User: What is the target, and which part of it does the binder cover?

Expert: It is the small subunit of exodeoxyribonuclease VII from Bacteroides. The site is a mostly helical surface, with a hydrophobic stripe bordered by polar and charged side chains.

User: Here are the sequences.

Target: MNKKDKLPKDYSTAIKRLEEIVNHIEEQSLDIDLLANQVKEANALIKFCSGKLNEVNKEVEKLLSEGDTSDNQ

Starting 78-residue minibinder: MAEDRREFDRNLNKLLLALESGDEDAKRRAAREAEGFIDRLEERYRSSKNEDERQIARIMMAIIRFLVRVVLEELRRQ

This is the structural model for those sequences.
């Protein structure tokens, strides 16, 4: 719950779409022509989700650093 | 996870390019590399406490496994 409270609504939507794509891939035959666009969409969504997690991690690091001391400040 | 995401992108694109090219050596190289990537992700995230990263790693592995299966099936038909 706490992790979801820090992540924007768009992250949750992206994860739901990614799970849908994975389900389709696991249910379908090996027809790459049919699924190629979904695979490329998943790549973009993974980049988005990974970027959001990295932003959260950087914000936490900054807060911990700020609580200790600020360099050059 | 940022490095894992970049490695995913590389493997995804190599697999897709190998499928488009019809180059059997490119297919074999891309599949071998992708299997190594899957093994590393499984090991790195098996006991990770970050549920969001584990979920994304699982998704990455599922997609790469699918593409590897497509590549290997095309090689079998050759």
């Amino acid at each position: 719950m706490n992790k979801k409270d820090k992540l924007p609504k768009d992250y949750s939507t992206a994860i739901k779409r990614l799970e849908e794509i994975v389900n389709h891939i696991e249910e379908q035959s090996l027809d790459i022509d049919l699924l190629a666009n979904q695979v490329k969409e998943a790549n973009a969504l993974i980049k988005f989700c990974s970027g959001k997690l990295n932003e959260v991690n950087k914000e936490v690091e900054k807060l911990l650093s700020e609580g200790d001391t600020s360099d050059n400040q | 996870m940022a490095e894992d995401r970049r490695e995913f992108d590389r493997n995804l694109n190599k697999l897709l390019l190998a499928l488009e090219s019809g180059d059997e050596d490119a297919k074999r190289r891309a599949a071998r590399e992708a299997e190594g990537f899957i093994d590393r992700l499984e090991e790195r995230y098996r006991s990770s406490k970050n549920e969001d990263e584990r979920q994304i790693a699982r998704i990455m592995m599922a997609i790469i496994r699918f593409l590897v299966r497509v590549v290997l099936e095309e090689l079998r038909r050759q």

Expert: The binder meets the target with its first and third helices. Every structure and binding outcome here comes from prediction, and none is measured.

User: Trial 1 makes D52E, Q55T and I56E. In helix 3, binder Asp52 touches target Leu53, Gln55 touches Ile15 and hydrogen-bonds to Glu19, and Ile56 meets Cys49. How does predicted affinity change?

Expert: It falls sharply, and the starting design remains the baseline. The variant has no reliable pose to inspect. Putting a charge into a hydrophobic contact at 56 is one plausible cause.

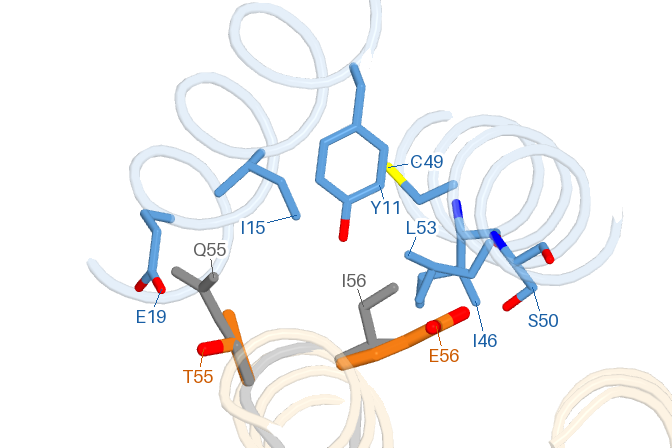
I56E and Q55T overlaid on the earlier pose near target Ile15, Glu19 and Cys49, with old side chains gray, new ones orange and target residues blue. Dashes in these pictures mark polar contacts in a single prediction; the description keeps to bonds found in a majority of the models.

User: Trial 2 makes E24L, I56L and A62R. Binder Glu24, in helix 2, has no stable contact, Ile56 touches target Cys49, and Ala62 touches Val22. Are they worth keeping?

Expert: Yes, predicted binding improves, and all three enter the baseline. Leu56 reaches target Ile46, Cys49 and Ser50. Arg62 keeps Val22, hydrogen-bonds to Asn23 and forms a salt bridge with Glu26, while Leu24 stays off the interface. Arginine's long stem and charged tip seem suited to the stripe's edge, though no mutation is isolated.

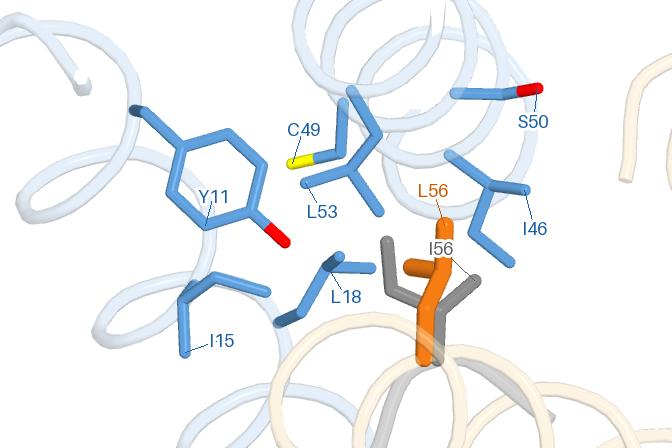
I56L beside target Ile46, Cys49 and Ser50.

User: Trial 3 makes M60W and I63L in helix 3. Binder Met60 rests on target Ile46, and Ile63 on Val22. Would these strengthen the grip?

Expert: No, the predicted grip weakens greatly. Trp60 still meets Ile46, but Leu63 only grazes target Ile25, Val39, Ala42 and Ile46. Binder Asp9 also loses its hydrogen bond to target Asn43. The altered shapes may keep the helices from seating closely.

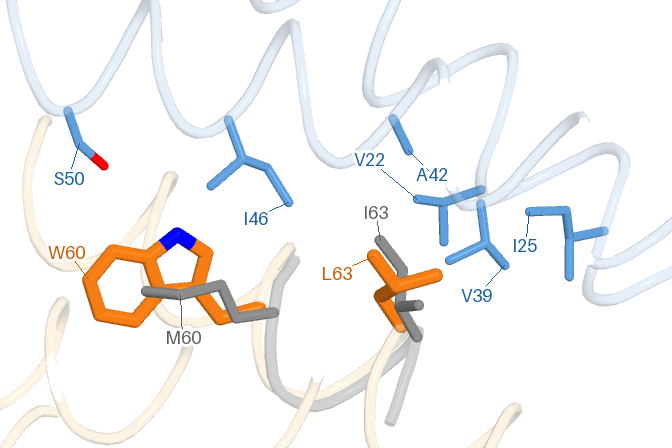
M60W and I63L among target Val22, Val39 and Ile46.

User: Trial 4 makes R5W, I59N and I63W. Binder Arg5, in helix 1, touches target Ile46, Lys47 and Ser50. Ile59 meets Leu18, and Ile63 meets Val22. Would binding suffer?

Expert: Yes, predicted binding suffers badly. Trp5 adds a hydrogen bond to target Asn43, Asn59 stays on Leu18, and Trp63 spreads from Leu18 to Ala42. Burying a polar amide and crowding the stripe may outweigh the added contacts.

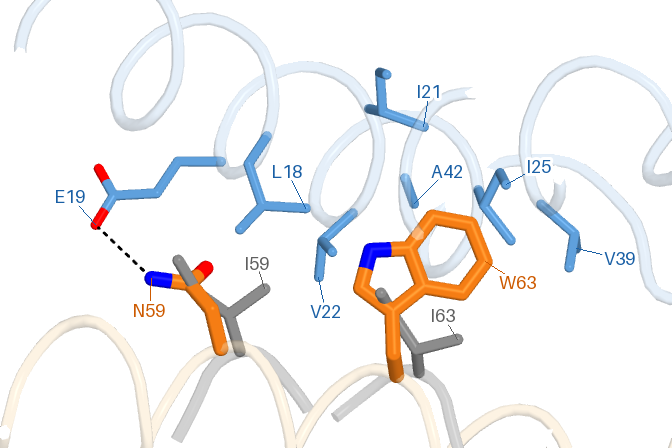
I59N and I63W near target Leu18, Val22 and Val39.

User: Trial 5 makes R5A and F66Y. Binder Arg5 lies against target Ile46, Lys47 and Ser50, and Phe66, in helix 3, against Ile25 and Leu35. What happens to predicted affinity?

Expert: It rises, and both join the baseline. Ala5 only brushes Ile46 and Ser50. Tyr66 keeps the ring's contacts, adds target Glu26 and hydrogen-bonds to the backbone of Ile25. That bond may help, as may removing a positive charge beside Lys47.

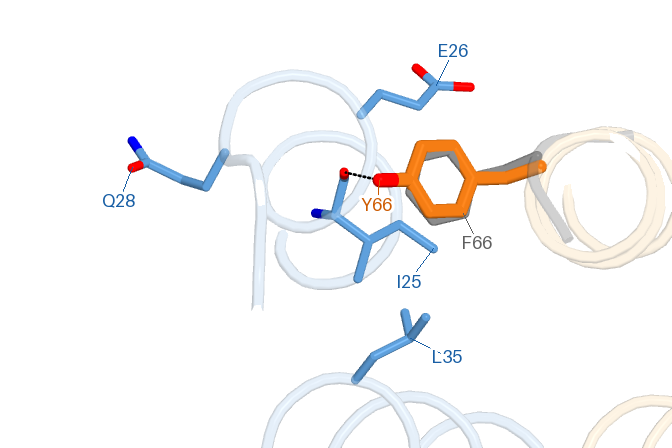
F66Y beside target Ile25, Glu26 and Leu35.

User: Trial 6 makes A2E, L12S and Q78S. Near the binder's ends, Ala2 and Gln78 have no lasting contacts. Leu12, in helix 1, touches target Val39 and Asn43. Are these worth adopting?

Expert: Not especially; predicted binding barely changes, so the baseline stands. Glu2 meets target Ser50 and Gly51 and hydrogen-bonds to Asn54, Ser12 keeps only a light touch, and Ser78 stays free. Gains and losses may cancel, or both be small.

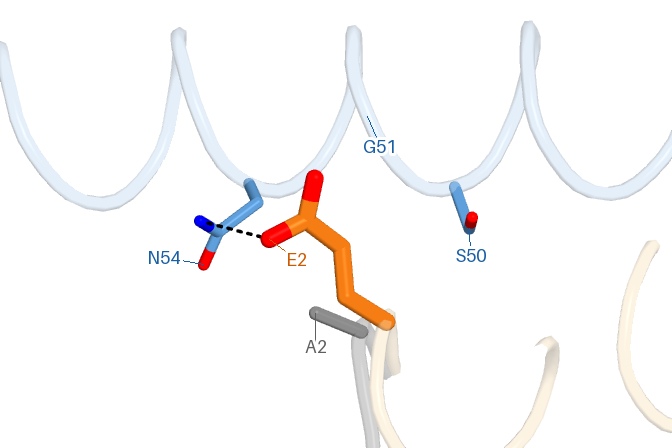
A2E beside target Ser50, Gly51 and Asn54.

User: Trial 7 pairs L12S with A26L. Binder Leu12 sits on target Val39 and Asn43, while Ala26, in helix 2, has no regular partner. Would the grip tighten?

Expert: No, predicted binding stays roughly where it is. Ser12 again loosens both contacts, and Leu26 gains none. Since this happens without Glu2, leucine at 12 looks dispensable.

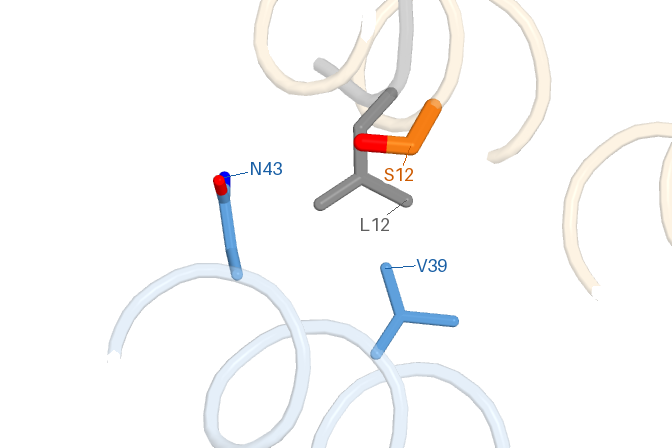
L12S facing target Val39 and Asn43.

User: Trial 8 makes A2E and L67M. Binder Ala2 is free, and Leu67, in helix 3, touches target Leu35. Would binding be hurt?

Expert: No, it is expected to hold steady. Glu2 bonds to target Asn54 again, and Met67 keeps Leu35, suggesting that either hydrophobic side chain serves there.

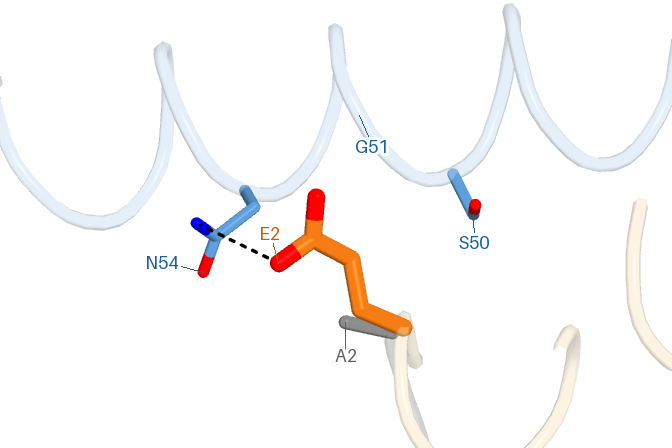
A2E near target Ser50, Gly51 and Asn54.

User: Trial 9 makes I59V and R62A. Binder Ile59 touches target Leu18, and Arg62 engages Val22, Asn23 and Glu26. How does predicted affinity respond?

Expert: It falls. Val59 touches Leu18 and Val22, but Ala62 keeps only Val22. Losing arginine's hydrogen bond and salt bridge is a likely cost, though the smaller valine may contribute.

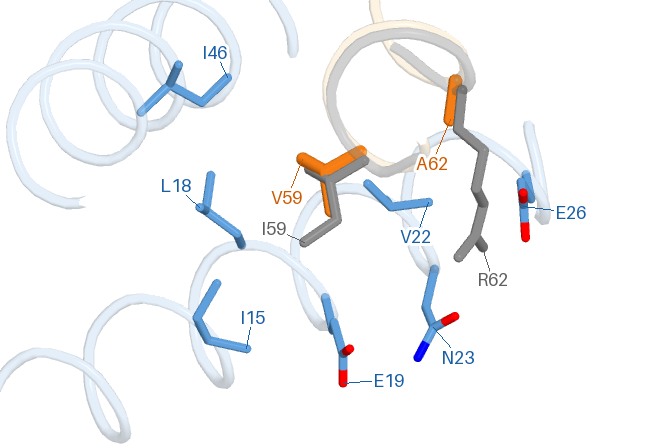
I59V and R62A near target Leu18, Val22, Asn23 and Glu26.

User: Trial 10 makes N50D, L56M and R62Y. Binder Asn50, in a loop, grazes target Lys3 and Asn57. Leu56 touches Cys49 and Ser50, and Arg62 engages Val22, Asn23 and Glu26. Would these be worth keeping?

Expert: No, predicted binding declines. Asp50 forms a salt bridge with target Lys3, and Met56 meets Ile46 and Cys49. Tyr62 retains only Val22, and binder Tyr66 loses its backbone bond. The new charge pair apparently cannot offset the losses around target Glu26.

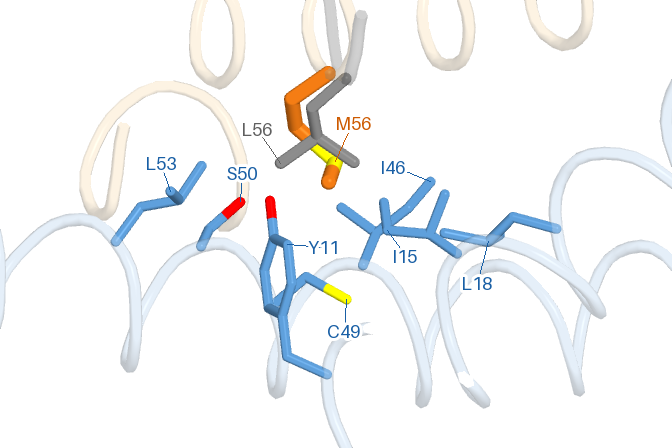
L56M among target Ile46, Cys49 and Ser50.

User: Trial 11 makes E53Y and Y66F. Binder Glu53, in helix 3, hydrogen-bonds to target Asn57. Tyr66 bonds to the Ile25 backbone and touches Glu26 and Leu35. Would these strengthen binding?

Expert: No, the modelled grip weakens. Tyr53 only skims target Leu53, while Phe66 keeps its packing and adds Leu30. Both hydrogen bonds disappear, and either loss could be responsible.

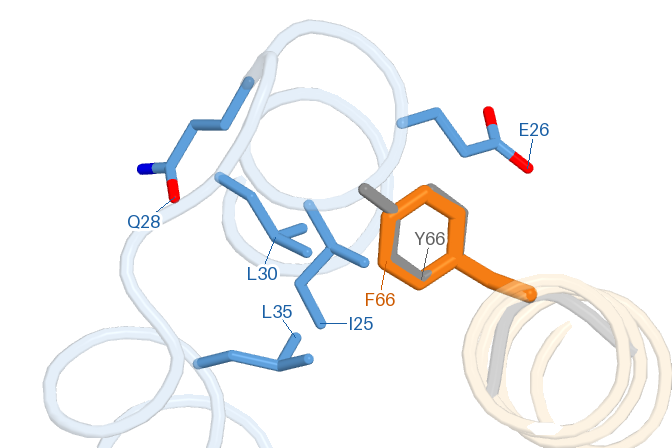
Y66F beside target Ile25, Glu26, Leu30 and Leu35.

User: Trial 12 makes A5I and L16R in helix 1. Binder Ala5 brushes target Ile46 and Ser50, and Leu16 covers Ala36, Val39 and Lys40. Would binding suffer?

Expert: Yes, it is predicted to suffer. Ile5 settles against Ser50, but Arg16 holds no stable contact. A positive charge probably fits poorly on a hydrophobic patch next to target Lys40.

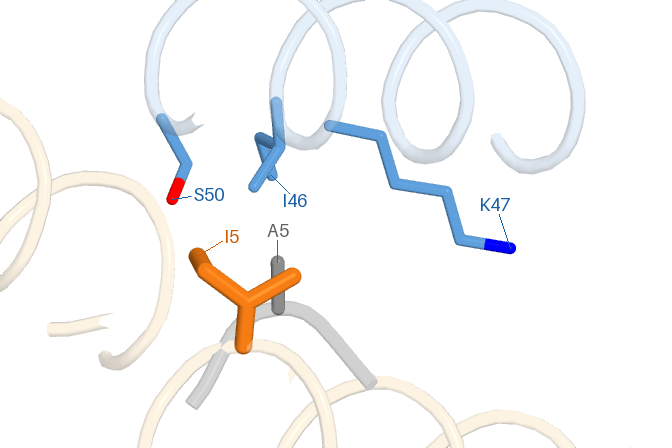
A5I near target Ile46, Lys47 and Ser50.

User: Trial 13 makes just A2E and Q78S, where neither binder residue has a consistent partner. What is the change in predicted affinity?

Expert: It holds steady. Glu2 again touches target Ser50 and Gly51 and bonds to Asn54, while Ser78 stays free. An exposed hydrogen bond may gain little over bonding to water.

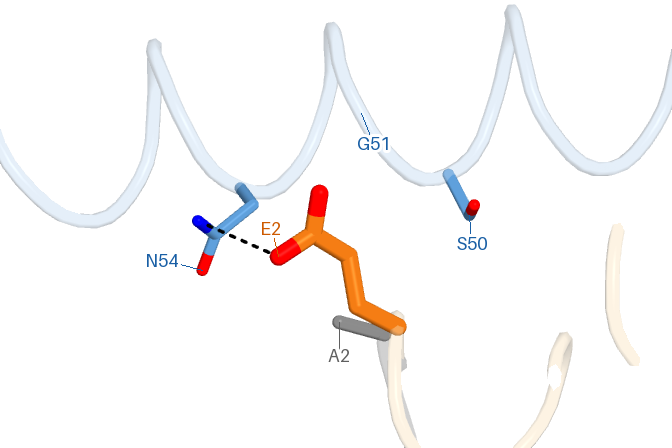
A2E alongside target Ser50, Gly51 and Asn54.

User: Trial 14 makes F8T, E51Q and I59V. Binder Phe8, in helix 1, lies on target Asn43 and Ile46. In helix 3, Glu51 grazes Lys4 and Ile59 touches Leu18. Are they worth adopting?

Expert: No, computed binding declines. Thr8 hardly reaches the ring's partners, Gln51 has no stable contact, and Val59 keeps Leu18. Lost hydrophobic coverage is a plausible cause, at 8, 59 or both.

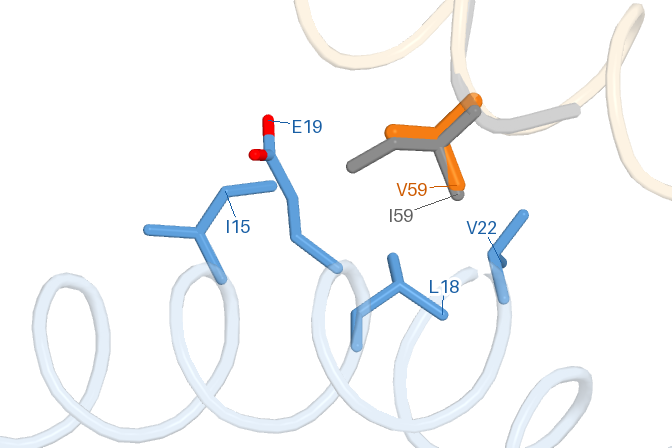
I59V near target Ile15, Leu18 and Val22.

User: Trial 15 makes A2E, D9G and Q78S. Binder Ala2 and Gln78 are free. Asp9, in helix 1, hydrogen-bonds to target Asn43 and forms a salt bridge with Lys47. Would the grip strengthen?

Expert: No, predicted binding stays about level. Glu2 and Ser78 behave as before, and Gly9 merely brushes Asn43. Comparison with trial 13 suggests that Asp9's polar contacts contribute little.

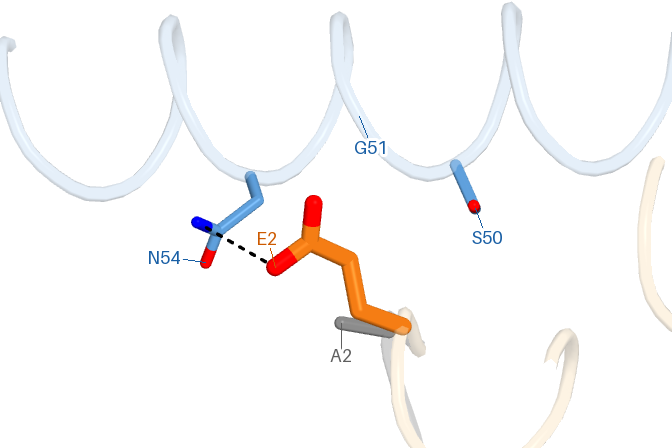
A2E next to target Ser50, Gly51 and Asn54.

User: Trial 16 makes L19I and I63M. Binder Leu19, in helix 1, grazes target Ile32, and Ile63 sits on Val22 and Val39. Would binding be harmed?

Expert: Yes, it is expected to weaken. Ile19 still grazes Ile32 and Met63 adds target Ala42, but binder Leu16 loses Ala36, Val39 and Lys40. Either change in shape might displace helix 1.

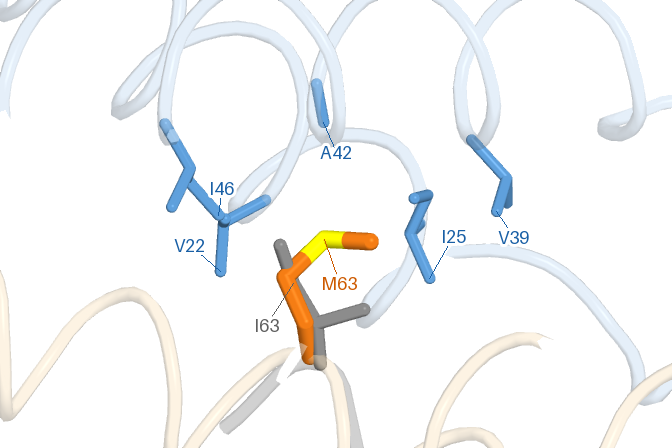
I63M among target Val22, Val39 and Ala42.

User: Trial 17 makes L16I, E53N and Y66D. Binder Leu16 covers target Ala36, Val39 and Lys40, and Glu53 bonds to Asn57. Tyr66 bonds to the Ile25 backbone and touches Glu26 and Leu35. How does predicted affinity move?

Expert: It falls. Ile16 loses Lys40, and Asn53 loses the Asn57 bond. Asp66 gives up Leu35 and the backbone bond, and sits close to target Glu26, where like charges probably repel.

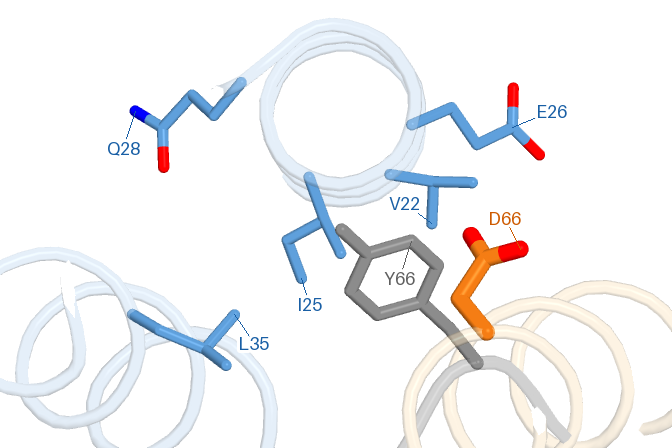
Y66D near target Ile25, Glu26 and Leu35.

User: Which design is best overall?

Expert: The trial 5 design, carrying R5A, E24L, I56L, A62R and F66Y. It has a confidently modelled interface and is predicted to bind better than the start.

Its sequence: MAEDAREFDRNLNKLLLALESGDLDAKRRAAREAEGFIDRLEERYRSSKNEDERQLARIMMRIIRYLVRVVLEELRRQ

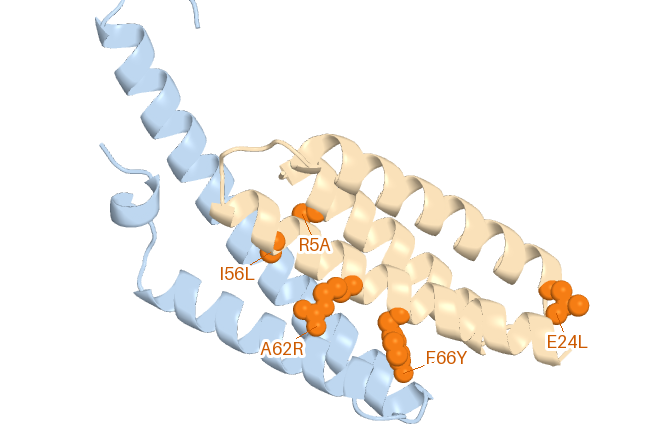
The final complex, with the target pale blue, the binder pale orange and the changed side chains as orange spheres.

User: What does this target want from a binder?

Expert: The predictions favor hydrophobic side chains fitted to its stripe: binder Leu56 on target Cys49, Ile59 on Leu18, Met60 and Phe8 on Ile46, Ile63 on Val22 and Val39, and Leu16 on Ala36 and Val39. At the edges, they favor binder Arg62 reaching target Asn23 and Glu26, Tyr66 bonding to the Ile25 backbone, and Glu53 bonding to Asn57. Binder positions 2, 9, 12, 26, 67 and 78 tolerate the substitutions tried.

Because the mutations come in groups, individual effects remain inferences. Still, the predictions argue against charged or polar residues on the stripe, tryptophan at binder positions 60 or 63, replacing Ile63, and placing like charges beside target Glu26 or Lys40.